Interviewer: The target is a DUF1033 family protein from an unclassified Streptococcus.

Its sequence is: MYQVIKMYGNMEPWWFFEDWKENIVAVKEFENYYQALKYYKKEWFSLFQKKSYFNSRNSIMSAFWDQTDNIWCTDCNDYLQQYHSVVLLKDWKEIPKAWKRPGYEMAGRTSHYNVYLNNN

The starting minibinder is: MSELERRLLRAAERAVEAYAAERGIDNYTLTVYESDDDTFSATLMNFDDEDDDSPGFVRISADRVRELLADGEDAAAARLLELFREN

Backbone model:
């Protein structure tokens, strides 16, 4: 089973801190890996249209953010950056090392231009 | 968005339309963004292909973008198409 997970919290998704599942806001499960990956790309595209910064990893995980999206942390005496993330997992774990995709290693500022195109 | 970015987007859209037609890709996205190293990237994500190892992409400096666009958007699109084919 594959999970495509949407998250919101003060950490990027690849840290997997002990209570990391508390940041999950939505889960969709798939039996087929390529259907899961297609859904991940759709959610990736949607977030890219909405956020100003992103970091995508070859493990099929991405974090998106705006610098103004932060929440006061009393214990830190500071504001913590918030991240909207999309993550593809296999059986609730990071995909195997052999499945990591170098072409998904991307990071930068969005240009607010992002189009879906259809040649049919 | 800057005028430079708008011209780049128009040229990139034309280039990826041609690239997608050559490869029989019917459903795809074009994403243009500024990288952390002050370059522009144009990325195609294929929604038809089960093999997703290599999204088509082009990375070029802002100075190179200005050079490509100096000869017009048609010429820039042709050059961008060549760069997509190399990846």
């Amino acid at each position: 089973m594959y999970q495509v997970i949407k998250m919101y919290g003060n950490m990027e998704p690849w840290w997997f801190f002990e209570d990391w599942k508390e940041n999950i806001v939505a889960v969709k499960e798939f039996e087929n890996y390529y259907q899961a990956l297609k859904y991940y790309k759709k959610e990736w595209f949607s977030l890219f249209q909405k956020k100003s910064y992103f970091n995508s990893r070859n493990s099929i995980m991405s974090a998106f953010w705006d610098q103004t999206d932060n929440i006061w942390c009393t214990d830190c005496n500071d504001y913590l950056q918030q991240y909207h993330s999309v993550v593809l997992l296999k059986d609730w774990k990071e995909i195997p090392k052999a499945w990591k995709r170098p072409g998904y290693e991307m990071a930068g500022r969005t240009s607010h231009y992002n189009v879906y195109l259809n040649n049919n | 968005m800057s005028e430079l970015e708008r011209r780049l987007l128009r040229a990139a859209e034309r280039a990826v339309e041609a690239y997608a037609a050559e490869r029989g890709i019917d459903n795809y996205t074009l994403t243009v963004y500024e990288s952390d190293d002050d370059t522009f990237s144009a990325t195609l994500m294929n929604f038809d292909d089960e093999d997703d190892d290599s999204p088509g992409f082009v990375r070029i400096s802002a100075d190179r973008v200005r050079e490509l666009l100096a000869d017009g958007e048609d010429a820039a699109a042709a050059r961008l198409l060549e760069l997509f084919r190399e990846n």

Designer: Every structure and binding outcome here is a computer prediction rather than a measurement.

Interviewer: Are the binder swaps p.Val16Phe, p.Thr29Phe, p.Tyr33Met and p.Ser35Arg worth keeping as a set?

Designer: No, predicted binding falls sharply, so the starting design remains the current lead. There, binder Thr29 rests on target Phe45 and Tyr116, and binder Tyr33 on target Phe48, Phe54 and Met106. The other swapped positions make little or no contact. The variant has no reliable pose, and no single swap can be blamed.

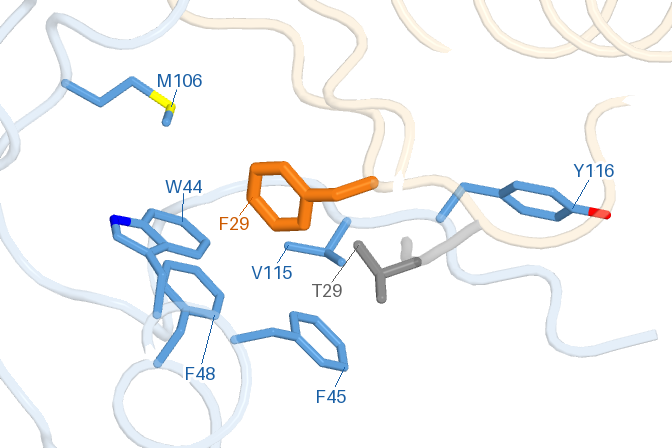
The p.Thr29Phe swap, old side chain gray and new orange, with target residues including Trp44, Phe45 and Phe48 in blue. These views use one predicted model apiece and draw its polar contacts as dashes; the text counts only contacts that most of the models share.

Interviewer: Do p.Ala20Gly, p.Tyr33Phe, p.Asp52Gly and p.Arg66Ala together improve or worsen binding?

Designer: They greatly worsen predicted binding and are dropped. Of these binder residues, only Tyr33 has substantial target contact. Phenylalanine keeps its ring but lacks the hydroxyl, while glycine at position 20 could loosen the first helix. Without a dependable pose, either explanation is conjecture.

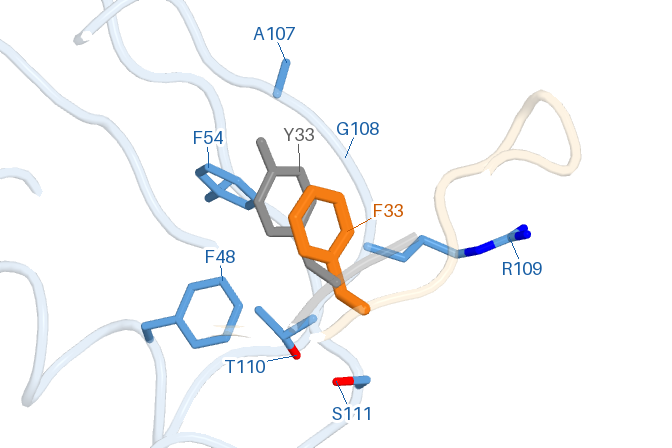
The p.Tyr33Phe swap overlaid on the earlier pose, with target Phe48, Phe54 and Arg109.

Interviewer: Tell me plainly whether p.Leu30Val helps or harms.

Designer: Neither, really, in the prediction, so leucine stays. Binder Leu30, in the first strand, shares a backbone hydrogen bond with target Val115. Valine only grazes target Tyr113 and Asn114, but binder Met1 gains contact with target His112, which may compensate.

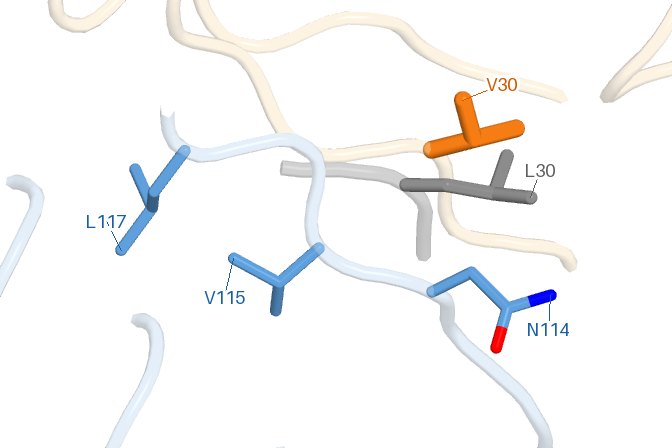
The p.Leu30Val swap with target Asn114, Val115 and Leu117.

Interviewer: Would p.Tyr28Val be worth keeping?

Designer: No, modelled binding declines. Binder Tyr28, also in the first strand, lies against target Leu117, and with valine the complex has no convincing arrangement. The shorter side chain probably cannot cover the same surface.

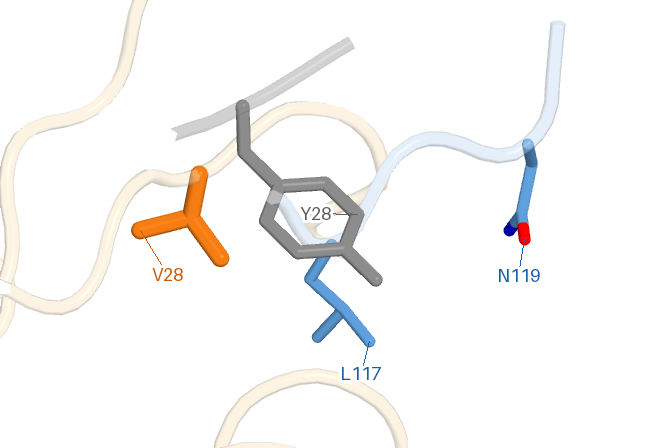
The p.Tyr28Val swap with target Leu117 and Asn119.

Interviewer: Does p.Pro55Asn improve or worsen binding?

Designer: It is predicted to be neutral, so proline stays. The binder's loop residue Pro55 sits against target Gly103 and Tyr104, whereas asparagine just brushes the latter. Binder Met45 also loses contact with target Lys41. New polar contacts may offset this: binder Asp51 makes a backbone hydrogen bond to target Arg101, and binder Asp52 a salt bridge with target Lys41.

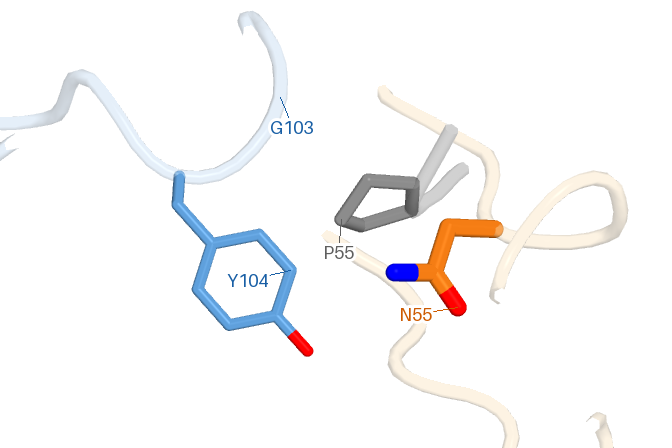
The p.Pro55Asn swap with target Gly103 and Tyr104.

Interviewer: Does p.Leu9Tyr help or harm?

Designer: It helps predicted binding greatly, and this design becomes the current lead. In the binder's first helix, Leu9 touches target Tyr113, while tyrosine settles against target Asn114. A broad ring with a polar tip may suit this target loop better, though the contact change alone doesn't explain so large a gain.

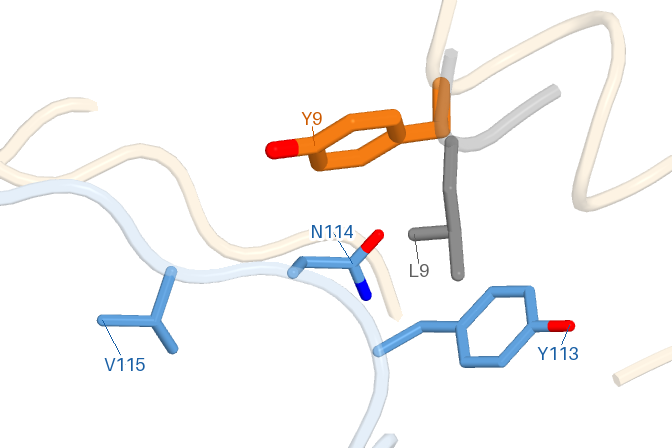
The p.Leu9Tyr swap with target Tyr113, Asn114 and Val115.

Interviewer: On that background, is p.Tyr28Thr worth adopting?

Designer: No, computed binding drops steeply. In the current lead, Tyr28 leans on target Asn119, and threonine leaves no trustworthy pose. Like valine, it is short and branched and suits a strand, which suggests that this position needs more than strand compatibility.

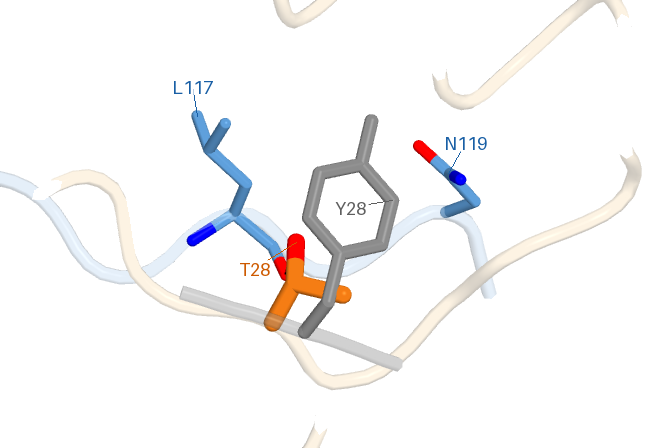
The p.Tyr28Thr swap with target Leu117 and Asn119.

Interviewer: Is binding better or worse with p.Arg6Leu, p.Tyr9Thr, p.Asp48Val and p.Phe57Met?

Designer: Far worse, as modelled, so none is kept. Binder position 9 moves from target Asn114 to Tyr113, and binder position 57 loses its packing against target Pro102 and Gly103. The other swapped positions have no steady contact either way. Further losses include the salt bridge from binder Asp49 to target Lys38. Removing the aromatic rings plausibly matters, but neither is isolated here.

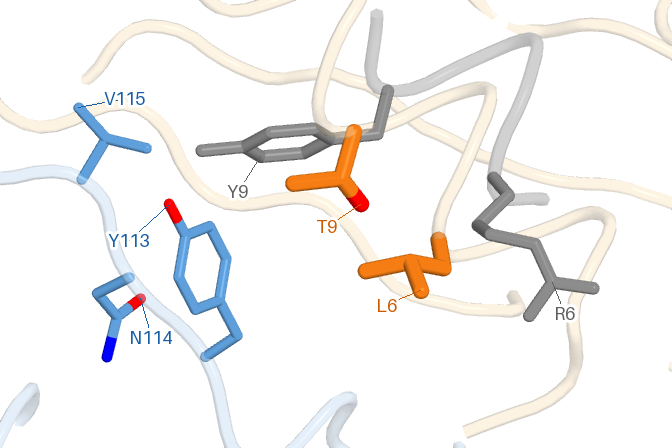
The p.Tyr9Thr and p.Arg6Leu swaps with target Tyr113, Asn114 and Val115.

Interviewer: Does p.Tyr28Met help or harm?

Designer: It harms predicted binding severely, so tyrosine stays. Packing against target Asn119 gives way to a backbone hydrogen bond with target Leu117. Contacts also rearrange farther off, with binder Asp48 replacing Asp49 as the partner of target Lys38. Since valine, threonine and methionine all fall short, I infer that tyrosine's large, flat side chain matters.

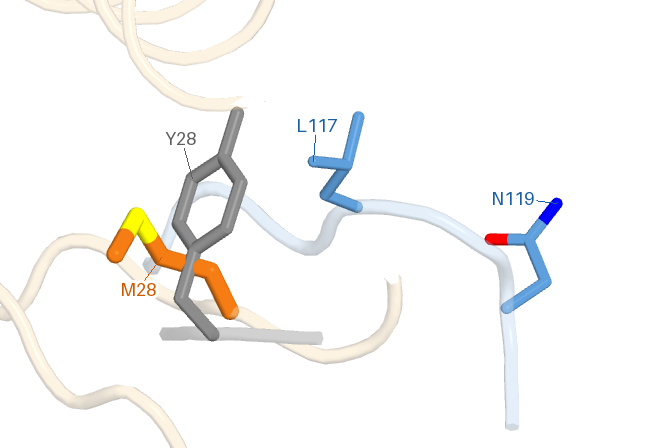
The p.Tyr28Met swap with target Leu117 and Asn119.

Interviewer: Would p.Asn27Asp, p.Thr29Glu, p.Asn46Asp and p.Asp49Ala be worth keeping together?

Designer: Yes, predicted binding improves, making this the current lead. Binder Asn27 only skims target Leu117 and Asn118, but Asp27 forms salt bridges with target Lys38 and Lys42. Binder Glu29 keeps the packing against target Phe45, and binder Asp46 the backbone hydrogen bond to target Lys41. Binder Ala49 also bonds to that lysine through its backbone, while Asp48 takes over its former salt bridge to target Lys38.

The pose shifts too. Binder Phe47 gains packing against target Lys38 and Phe45, while binder Tyr9 leaves target Asn114 and binder Thr43 leaves target Met106. Acids facing a lysine-rich helix are a plausible explanation, but the credit belongs to the set.

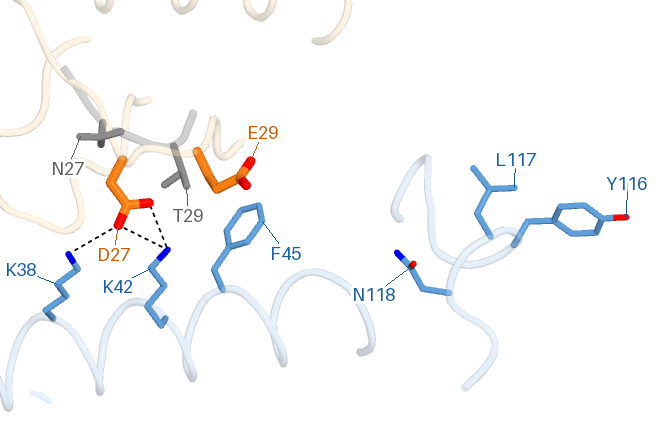
The p.Asn27Asp and p.Thr29Glu swaps with target Lys38, Lys42 and Phe45.

Interviewer: Can you tell me whether p.Phe47Pro improves or worsens binding?

Designer: It worsens computed binding drastically and is dropped. From a binder loop, Phe47 lies across target Lys38, Lys41, Lys42 and Phe45. Lysines have long hydrocarbon stems that a ring can rest on. Proline gives no reliable pose, perhaps because it both removes that aromatic surface and constrains the backbone.

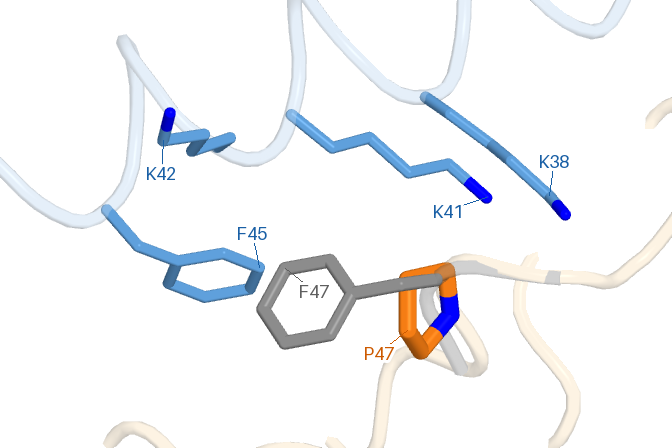
The p.Phe47Pro swap with target Lys38, Lys41, Lys42 and Phe45.

Interviewer: Do p.Asp27Gly, p.Asp46Tyr, p.Asp51Gln and p.Asp52His help or harm?

Designer: They harm expected binding greatly, so the current lead stands. Its Asp27 and Asp46 engage the target's lysines, its Asp51 and Asp52 contact target Arg101, and Asp52 also hydrogen-bonds to target Gly103's backbone. The variant cannot be placed with confidence. Stripping so much negative charge from beside a positive surface is a likely cause.

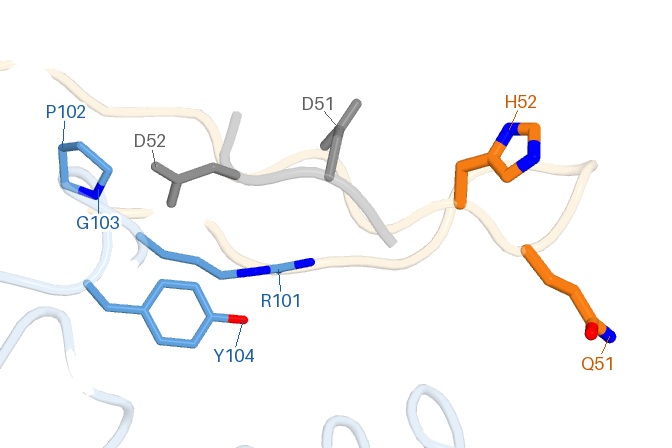
The p.Asp52His and p.Asp51Gln swaps overlaid on the earlier pose, with target Arg101, Gly103 and Tyr104.

Interviewer: Are p.Arg6Gln, p.Glu34Ser, p.Ser35His and p.Asp52Leu worth adopting?

Designer: No, predicted binding declines. Binder position 6 loses its packing against target Tyr113. Binder Ser34 hydrogen-bonds to target Arg109 but lacks glutamate's salt bridge and packing, while binder His35 preserves the bond to target Ala107's backbone. Binder Leu52 contacts target Ile60 and Tyr104 in place of Arg101 and Gly103. The new contacts apparently don't repay the combined losses.

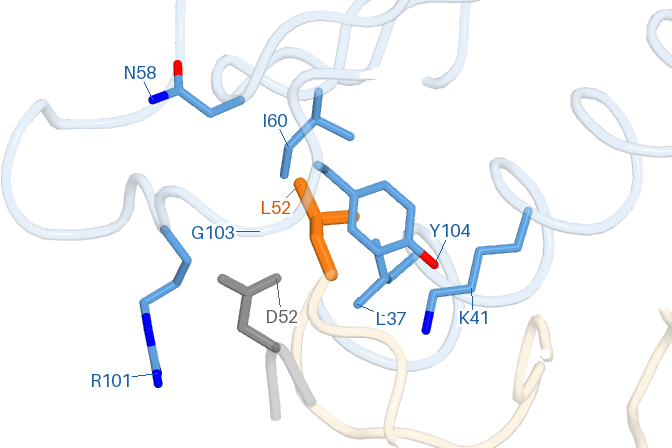
The p.Asp52Leu swap with target Ile60, Arg101, Gly103 and Tyr104.

Interviewer: Do p.Glu5Tyr, p.Glu34Gln, p.Phe47Glu and p.Asp48Tyr improve or worsen binding?

Designer: They worsen modelled binding sharply, and none carries forward. In the current lead, Glu5 bonds through its backbone to target Tyr113, while binder Glu34 and Asp48 pair with target Arg109 and Lys38, respectively. The swaps remove those charges and the binder's Phe47 ring. No credible pose emerges, and their effects can't be separated.

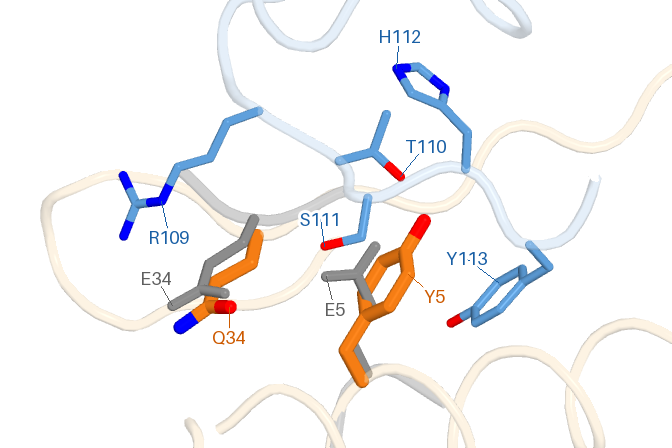
The p.Glu5Tyr and p.Glu34Gln swaps overlaid on the earlier pose, with target Arg109 and Tyr113.

Interviewer: Tell me whether p.Leu4Glu, p.Ser41Val, p.Phe47Leu and p.Phe57Leu help or harm.

Designer: They harm predicted binding and are dropped. Binder Leu47 still touches target Lys38 and Lys41 but misses Lys42 and Phe45, and binder Asp27 loses its salt bridge to target Lys42. Leucine's shorter reach may be responsible, although the other swaps, which lack steady target contacts, could affect the fold.

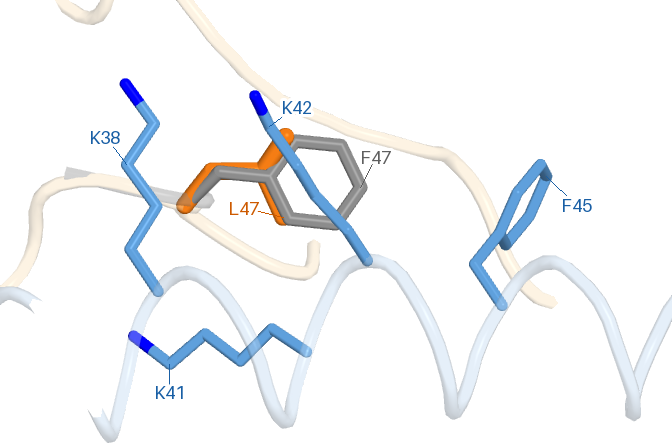
The p.Phe47Leu swap with target Lys38, Lys41, Lys42 and Phe45.

Interviewer: Would p.Asp48Ala be worth keeping?

Designer: No, computed binding weakens. The binder loop loses its salt bridge to target Lys38, and alanine scarcely reaches target Lys41, which also loses contact with binder Met45. This swap comes alone, so it supports a role for the acid in this pose.

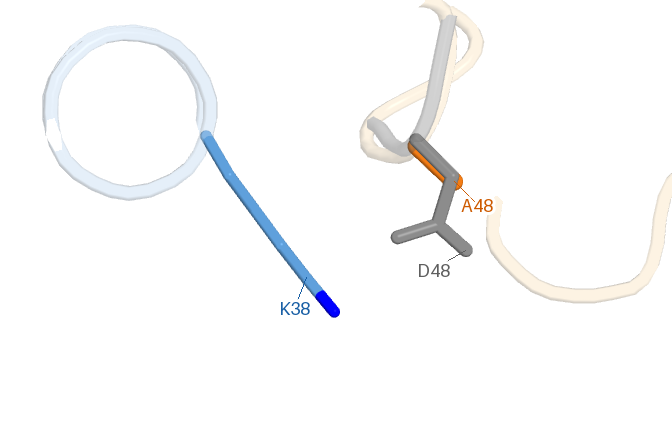
The p.Asp48Ala swap with target Lys38.

Interviewer: Does p.Asp38Glu improve or worsen binding?

Designer: Neither; the prediction barely changes, and aspartate stays. At this position in the binder's second strand, neither acid holds a steady target contact, so the extra length probably has little to act on.

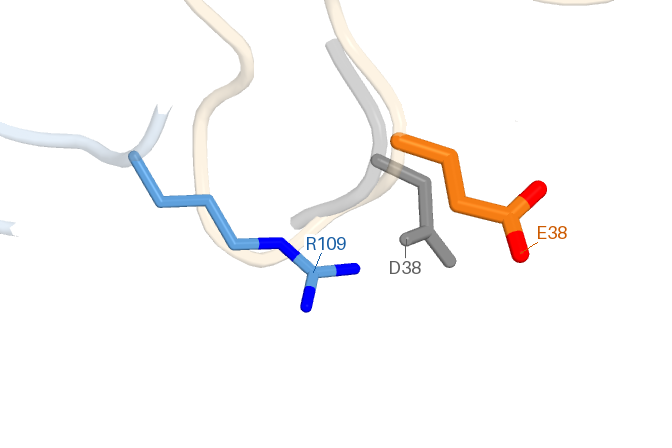
The p.Asp38Glu swap with target Arg109.

Interviewer: Which design comes out best overall?

Designer: The one carrying p.Leu9Tyr, p.Asn27Asp, p.Thr29Glu, p.Asn46Asp and p.Asp49Ala. It is predicted to bind far better than the start, with a confidently modelled interface.

Its sequence is: MSELERRLYRAAERAVEAYAAERGIDDYELTVYESDDDTFSATLMDFDAEDDDSPGFVRISADRVRELLADGEDAAAARLLELFREN

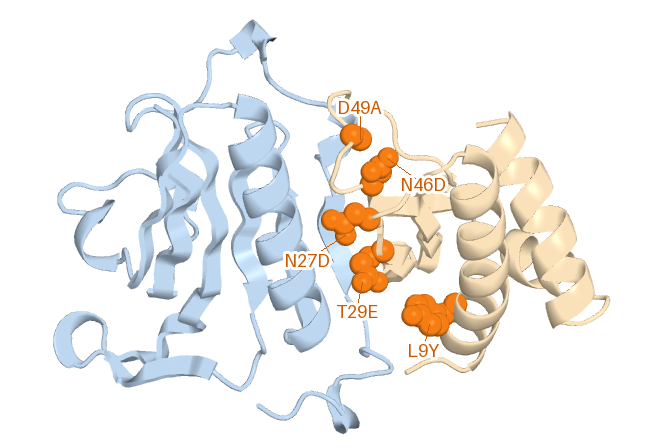
The whole final complex, target pale blue and binder pale orange, with side chains that differ from the start as orange spheres.

Interviewer: What does this target want from a binder?

Designer: The predictions favor aromatic packing flanked by acids. Against the target helix bearing Lys38, Lys41, Lys42 and Phe45, they favor binder Phe47, with Asp27 and Asp48 supplying salt bridges. The binder's Tyr9 is strongly preferred to leucine and ends up against target Tyr113. Its Tyr28 beats every replacement tried, though those comparisons precede the pose shift and it isn't among the final contacts.

Other preferences are less certain, resting on contacts or grouped swaps. Binder Thr31, Tyr33 and Met45 cover the hydrophobic patch around target Trp44 and Phe48. Binder Glu34 pairs with target Arg109 through both backbone and charge, and the binder's acidic loop at positions 50 to 52 meets target Arg101.

The predictions disfavor replacing the binder's rings at positions 9, 28 and 47 with smaller, nonaromatic side chains, putting proline at 47, or removing the acids that pair with the target's lysines in the final pose.